The starting design is a nanobody modelled against a DUF2171 domain-containing protein from a Deltaproteobacteria bacterium. Every structure and every change in binding described here comes from computation, with nothing measured in the lab.

The target: MDNQDRPAPPAASAPADQFYRGRIVRLSSGRQSGVVQSYSTGREIPFAFAHVVVLGDKRRFDDLHIATEVAYDVSWTSSGLRISVMKILN

The starting nanobody: QVQLVESGGGLVQAGDSLRLSCAASGRTSSIMRMGWFRQAPGKERERVASISRIIDSTDYADSVKGRFTISRDNAKRTLYLQMNTLKPEDTAVYYCAAILGDLRNYWGQGTQVTVSS

A model of the two together, with the target as the first chain:
């Protein structure tokens, strides 16, 4: 019976619980870029770290590793959807 | 999964202001980001501005920075575009857009803005 239109649960209303989640599947340290795989859709969404608003205590590119879990938001760009907001969860 | 309905378009003179609204209904809690696009005759649809549903993360096309302001009222499920100092080149059909958690785009039917010189 759960509906995706349901508001975030009160106990899970922290910022990370208000975002969709995924994990880092690729990183390029030279370009400071990478790819998040969405848990909900399986789609891979690229990012350039310089263009991402990073939330939370972990805020550096070096805090990211393969399989790092993130909460994310996306934006439209000329080359398609890109990660625009990220919180590093692990 | 969401329905988007724009309003507030019309015919105005150069230098005037207009405020567009977009009412969202349906699975609005699934929205990640909303925005405004526009399409002038013979041109491709272009992003004007966007805003995150959760935080105050916004972006603007260079051609509208300083003149247009995007905002939202989550309680009313409404997106706004305040358009100041309008120019003839702002003439277009303006579309409300949303990206939901399924990573699909949802569009309104558009509202015409015409700016005469």
């Amino acid at each position: 019976m759960d509906n995706q239109d349901r508001p975030a649960p009160p106990a899970a209303s922290a910022p990370a619980d208000q975002f969709y989640r995924g994990r880092i599947v690729r990183l390029s340290s030279g370009r400071q870029s990478g790819v998040v795989q969405s848990y909900s859709t399986g789609r891979e969404i690229p990012f350039a770290f310089a263009h991402v608003v990073v939330l939370g205590d972990k805020r550096r590119f070096d805090d990211l590793h393969i399989a790092t879990e993130v909460a994310y938001d996306v934006s439209w760009t000329s080359s398609g959807l890109r990660i625009s907001v990220m919180k590093i969860l692990n | 999964q969401v329905q988007l309905v724009e309003s507030g378009g019309g015919l105005v003179q150069a230098g005037d202001s207009l405020r567009l609204s977009c009412a969202a209904s349906g699975r609005t809690s699934s929205i990640m980001r909303m925005g405004w696009f526009r399409q002038a005759p013979g041109k491709e649809r272009e992003r004007v501005a966007s805003i995150s549903r959760i935080i105050d993360s916004t972006d603007y096309a260079d051609s509208v920075k300083g003149r247009f302001t995007i905002s939202r009222d989550n309680a009313k499920r409404t997106l706004y575009l305040q358009m100041n100092t309008l120019k003839p080149e702002d003439t277009a059909v303006y579309y409300c857009a949303a990206i939901l958690g399924d990573l699909r785009n949802y569009w309104g039917q558009g509202t015409q803005v015409t700016v005469s010189s």

Residues are numbered sequentially along each chain, not by an antibody scheme. The nanobody sits mainly on the target's strands, surrounding target W76 with its R33, F37, S50, A97, I99 and N105. Binder R33 forms a salt bridge with target D73, and binder S52 hydrogen-bonds to the same aspartate. Binder M32 rests against target Y20, Y72 and D73, while binder I54 meets the loop residues Q18 and F19. In CDR3, L103 lies against target T41, R43, I45 and V74. All mutations are in the binder, and each mutant is compared with the working design, the best so far.

## Proline in CDR3

Would G26→Q + S30→T + D102→L + L103→P help or hurt the predicted interaction? Hurt, badly: the mutant cannot be placed reliably on the target. The first three positions had little or no contact, but L103 supplied both a nonpolar side chain and a backbone hydrogen bond to target R43. Proline constrains the backbone and has no amide hydrogen to donate, making it a plausible culprit among the four.

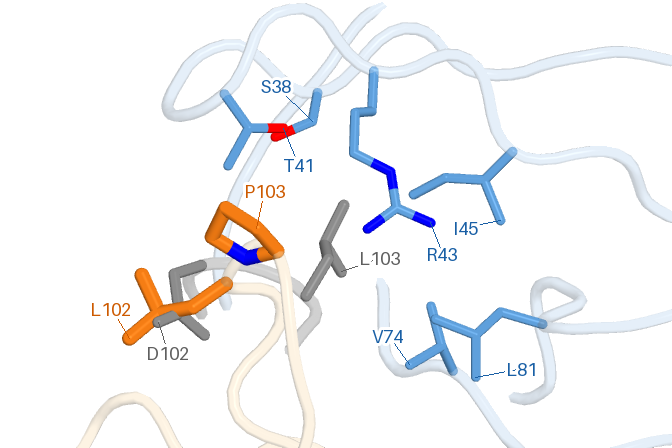
L103→P and D102→L are laid onto the earlier pose near target T41, R43, I45 and V74, with old side chains gray, new ones orange and target residues blue. Only one of the repeated predictions is pictured each time, with dashes for its possible hydrogen bonds; a bond that most other predictions lack is treated as absent in the text.

## Positions 30 and 103

Does S30→G + L103→T improve binding, or is it a liability? It's a serious predicted liability, leaving no trustworthy pose. S30 in CDR1 only grazed target Y20. Threonine is shorter and more polar than leucine, so it may cover target I45 and V74 poorly, though the added glycine could also loosen CDR1.

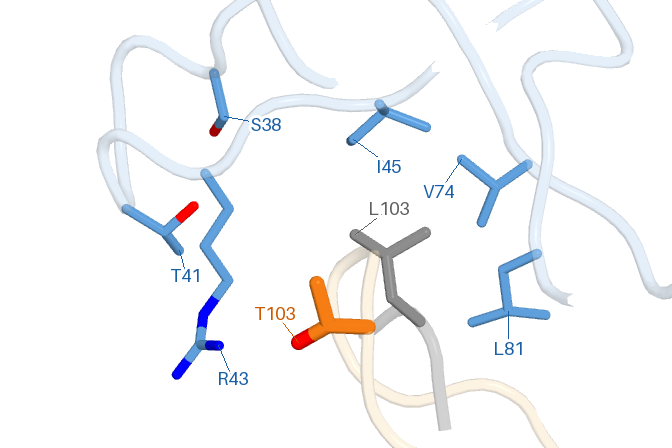
L103→T is shown with target T41, R43, I45 and V74.

## Valine and methionine

In which direction does G26→V + S52→M push predicted binding? Steeply downward, with no dependable placement. G26 had no lasting contact, whereas S52 in CDR2 hydrogen-bonded to target D73. Methionine lacks the hydroxyl for that bond and needs more room, which may explain the loss.

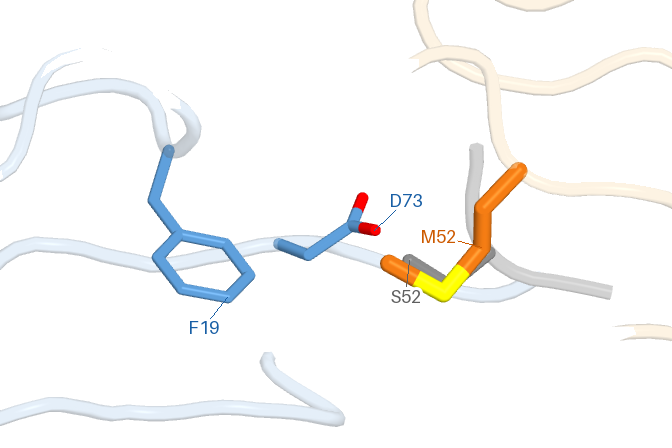
S52→M is shown with target F19 and D73.

## The start of CDR1

Would G26→S + R27→Y help or hurt? Hurt, with plainly weaker predicted binding. Neither position holds a steady contact with the target before or after, so the interface offers no explanation. An effect on the loop's own shape is possible.

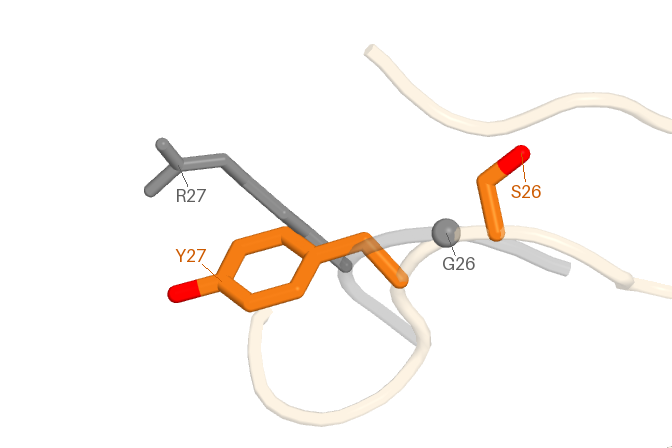
R27→Y and G26→S are shown with the old binder laid onto the new pose and no target residue close enough to draw.

## Two serines

Is S29→R + S50→M an improvement or a liability? It's a major liability in the model, and the complex becomes uncertain. S29 in CDR1 had no stable contact, but S50 in CDR2 sat against target W76. With so many binder side chains around that ring, there may be little space for methionine.

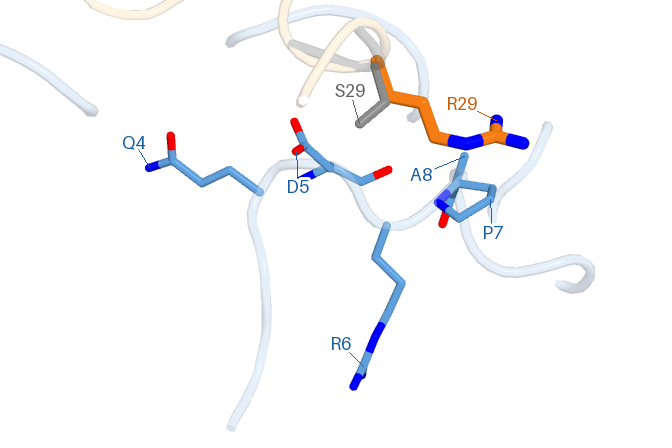
S29→R is laid onto the earlier pose beside target Q4, D5, R6, P7 and A8.

## Across all three loops

Which way does M32→F + S57→L + D59→E + A97→E move computed binding? Far downward, without a credible pose. S57 and D59 in CDR2 only brushed the target. At 32, a rigid ring replaces a flexible chain that fitted against target Y20, Y72 and D73. At 97, a charged glutamate replaces a small alanine beside target W76. Either could disturb the fit.

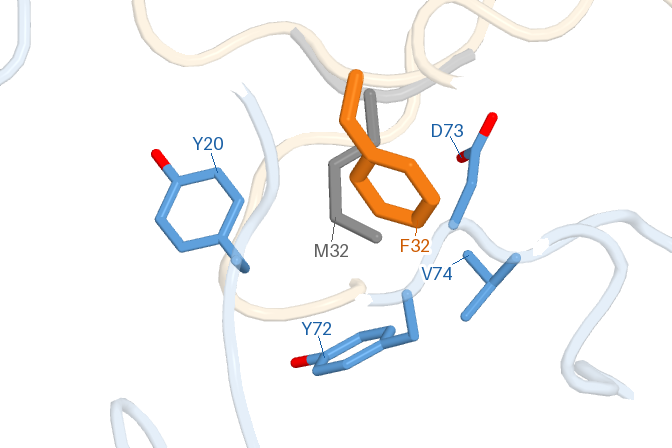
M32→F is laid onto the earlier pose among target Y20, Y72, D73 and V74.

## Leucines in CDR3

Would I99→L + G101→L help or hurt the modelled interaction? Hurt, severely, and no pose can be trusted. I99 nestled against target V74, S75, W76 and L81, where leucine's different branching may fit less well. G101 skimmed target Y20, S40 and T41, and a side chain there could crowd them or restrict the loop's turn.

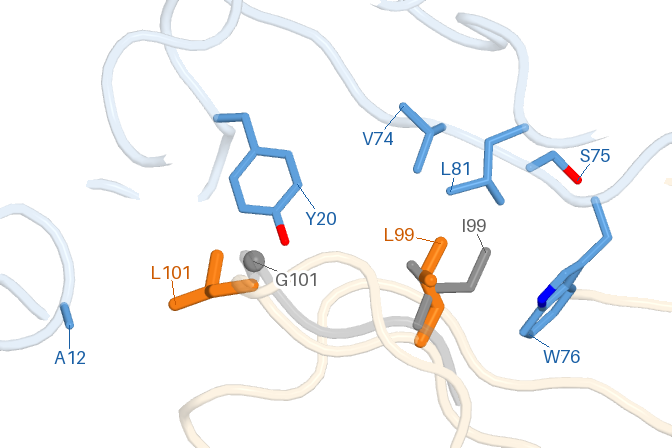
I99→L and G101→L are shown with target Y20, V74, S75, W76 and L81.

## Arginine at 32, with three companions

Does M32→R + M34→L + D56→G + N105→T improve binding, or is it a liability? It improves predicted binding, and this mutant becomes the working design. Binder R32 keeps methionine's contact with target Y20, gives up Y72 and D73, and reaches Q18, hydrogen-bonding to its backbone. Arginine suits this spot because its long stem can lie along a ring while its tip donates hydrogen bonds. Binder T105 keeps the hydrogen bond to target W76 and now also presses against it. Binder L34 and G56 make only glancing contacts.

The pose shifts too. Binder I54 gains target Y20 and D73, and binder I55 gains F19. Meanwhile, binder R33, I99 and L103 let go of target S84, L81 and T41, respectively. No single mutation can be credited.

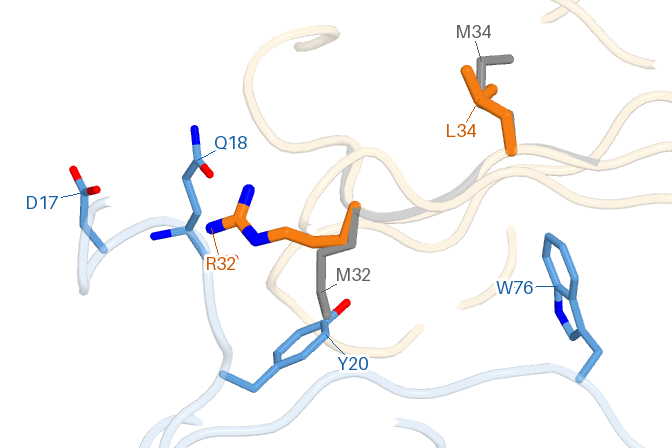
M32→R and M34→L are shown near target Q18, Y20 and W76, with the old binder laid onto the new pose.

## Methionine at 32 again

In which direction does R32→M + G35→R + I55→L + D59→E push predicted binding? Sharply downward, with no reliable docking. Methionine cannot make the hydrogen bond to target Q18, yet the starting design held its pose with it. That casts suspicion on the others, especially a bulky arginine at 35, where glycine just reached target W76. The mutation at 55 also reshapes a side chain touching target F19 and V85.

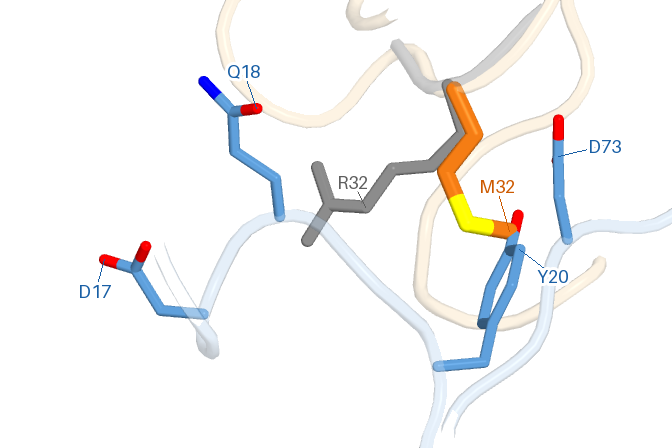
R32→M is laid onto the earlier pose near target D17, Q18, Y20 and D73.

## Rings at 32 and 103

Would R32→Y + G35→A + D102→N + L103→F help or hurt? Hurt greatly, according to the prediction, which finds no convincing pose. Positions 35 and 102 had only marginal contacts. Tyrosine may not reproduce arginine's bond to the target Q18 backbone, and phenylalanine may be too broad for leucine's place among target Y20, R43, I45 and V74.

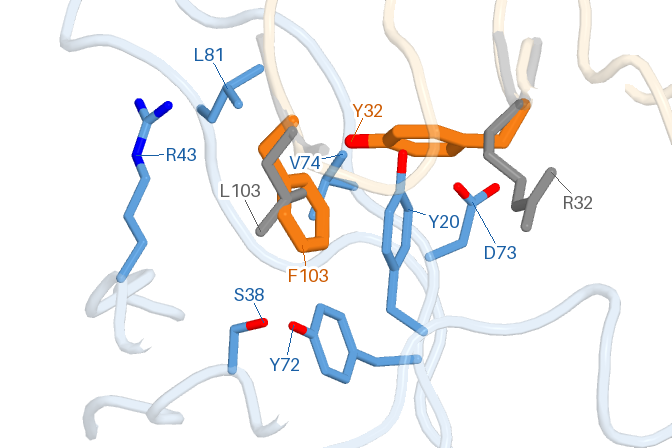
L103→F and R32→Y are laid onto the earlier pose near target Y20, R43, D73 and V74.

## Two arginines at the rim

Is R53→F + R104→N an improvement or a liability? It's a predicted improvement, and both mutations join the working design. Neither arginine had a steady contact. Now F53 in CDR2 lightly touches target Q18, and N104 in CDR3 brushes target R43. Such faint contacts explain little, though removing a positive charge near R43 may ease repulsion.

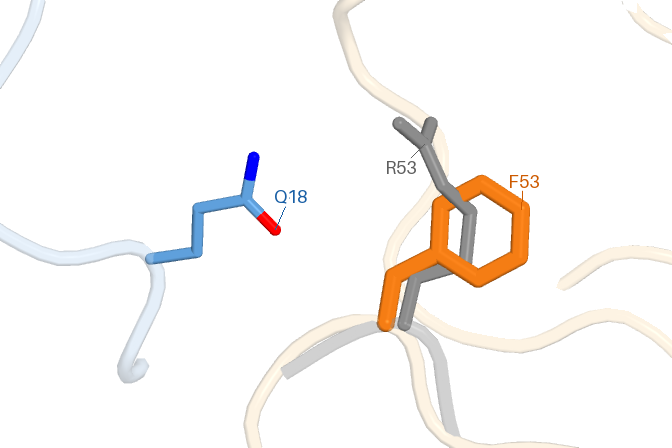
R53→F is shown beside target Q18.

## Four mutations along the loops

Where does R32→F + F53→Y + G101→I + L103→M send computed binding? A long way down, and the placement becomes unreliable. Phenylalanine cannot donate arginine's hydrogen bond to target Q18, and isoleucine adds bulk near target Y20 and S40. Methionine stays nonpolar but lacks leucine's branched shape against target I45, V74 and L81. These effects, and that of the added hydroxyl at 53, cannot be separated.

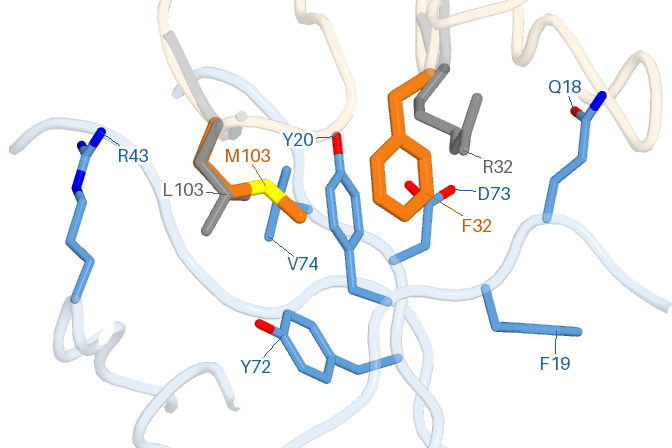
L103→M and R32→F are laid onto the earlier pose near target Q18, Y20, R43 and V74.

## Polar side chains at 33 and 54

Would R33→T + I54→N help or hurt the predicted interaction? Hurt, by a wide margin. Binder T33 still touches target W76 and bonds to the V74 backbone, but the salt bridge to D73 is gone. Binder N54 adds hydrogen bonds to target D73 and the Q18 backbone while losing Y20, and binder I55 leaves target F19. The new neutral bonds apparently cannot replace a charge pair and nonpolar contact.

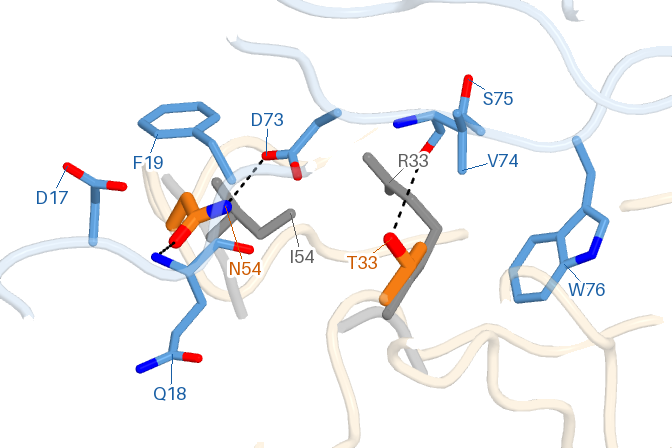
I54→N and R33→T are shown with target Q18, F19, D73, V74 and W76.

## Valine at 32, tyrosine at 55

Does R32→V + I55→Y improve binding, or is it a liability? It's a large predicted liability. Binder V32 touches target Y20 and D73 but no longer reaches Q18. Binder Y55 keeps target V85 and trades F19 for target L55 and D73. Binder I54 loses target F19 and D73, and binder L100 loses its backbone bond to Y20. New hydrogen bonds form to target S84 and R43, but the weaker hold on the Q18–Y20 stretch seems to matter more.

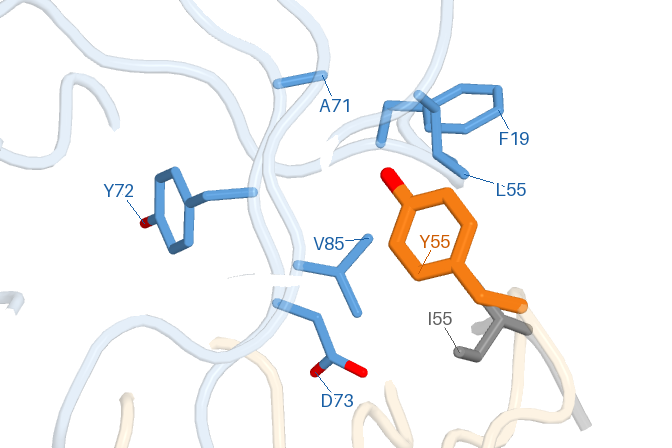
I55→Y is shown with target F19, L55, D73 and V85.

## Charges at 52 and 104

In which direction does S52→R + N104→E push predicted binding? Strongly downward. Both new residues form salt bridges, binder R52 with target D73 and binder E104 with target R43. However, binder I54 loses target F19, Y20 and D73. A likely reading is that arginine, far larger than serine, displaces its neighbor at a cost the charge pairs cannot repay.

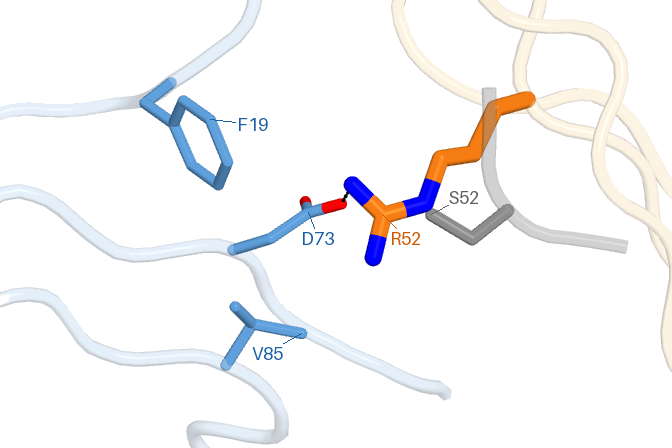
S52→R is shown with target F19, D73 and V85.

## Threonine and aspartate

Would S52→T + G101→D help or hurt? Hurt, and the computed loss is large. Threonine keeps a hydroxyl, yet it only grazes target D73 and the hydrogen bond disappears, perhaps because the extra methyl group changes its orientation. Binder D101 skims target Y20 and S40 just as glycine did, so any cost there may come from its charge or from lost flexibility.

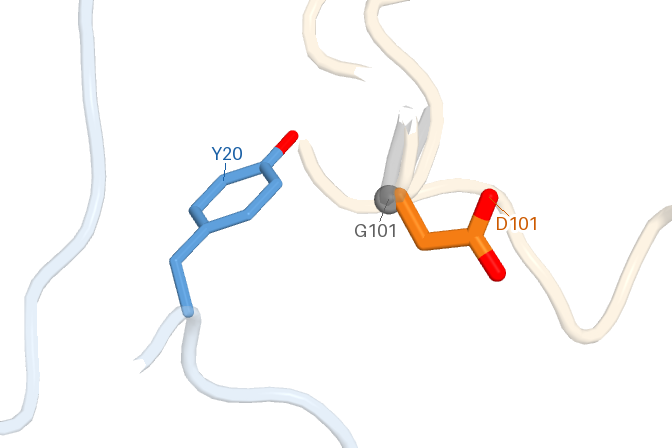
G101→D is shown beside target Y20, with the old binder laid onto the new pose.

## What does this target want from a binder?

The best design overall carries M32→R + M34→L + R53→F + D56→G + R104→N + N105→T. Its predicted binding is far better than the starting design's, and its interface is modelled with confidence.

The final nanobody: QVQLVESGGGLVQAGDSLRLSCAASGRTSSIRRLGWFRQAPGKERERVASISFIIGSTDYADSVKGRFTISRDNAKRTLYLQMNTLKPEDTAVYYCAAILGDLNTYWGQGTQVTVSS

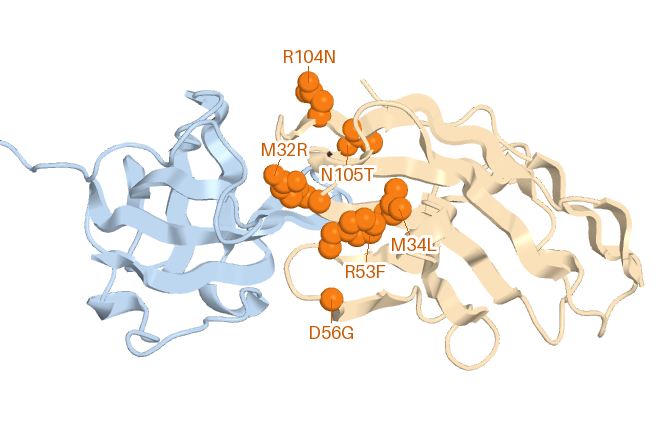
The final complex is shown with the target pale blue, the binder pale orange and side chains that differ from the start as orange spheres.

The predictions favor a close enclosure of target W76 by binder R33, F37, R47, S50, A97, I99 and T105, with positions 50 and 97 kept small. At target D73, they favor an arginine at binder 33 for the salt bridge and a serine at 52 for the hydrogen bond.

Along target Q18–Y20, the preferred arrangement has binder R32 bonding to the backbone and isoleucines at 54 and 55 supplying nonpolar contact. Binder L103 covers target Y20, I45, V74 and L81 while its backbone bonds to R43, and every mutant that replaces it loses a reliable pose.

The predictions disfavor bulk or charge beside target W76, larger residues at binder 52, rings at 32, and replacing the glycines at 26, 35 and 101. Since mutations always come in groups, each of these preferences is an inference. Extra salt bridges and hydrogen bonds are not favored when they cost the existing fit against target F19 and Y20.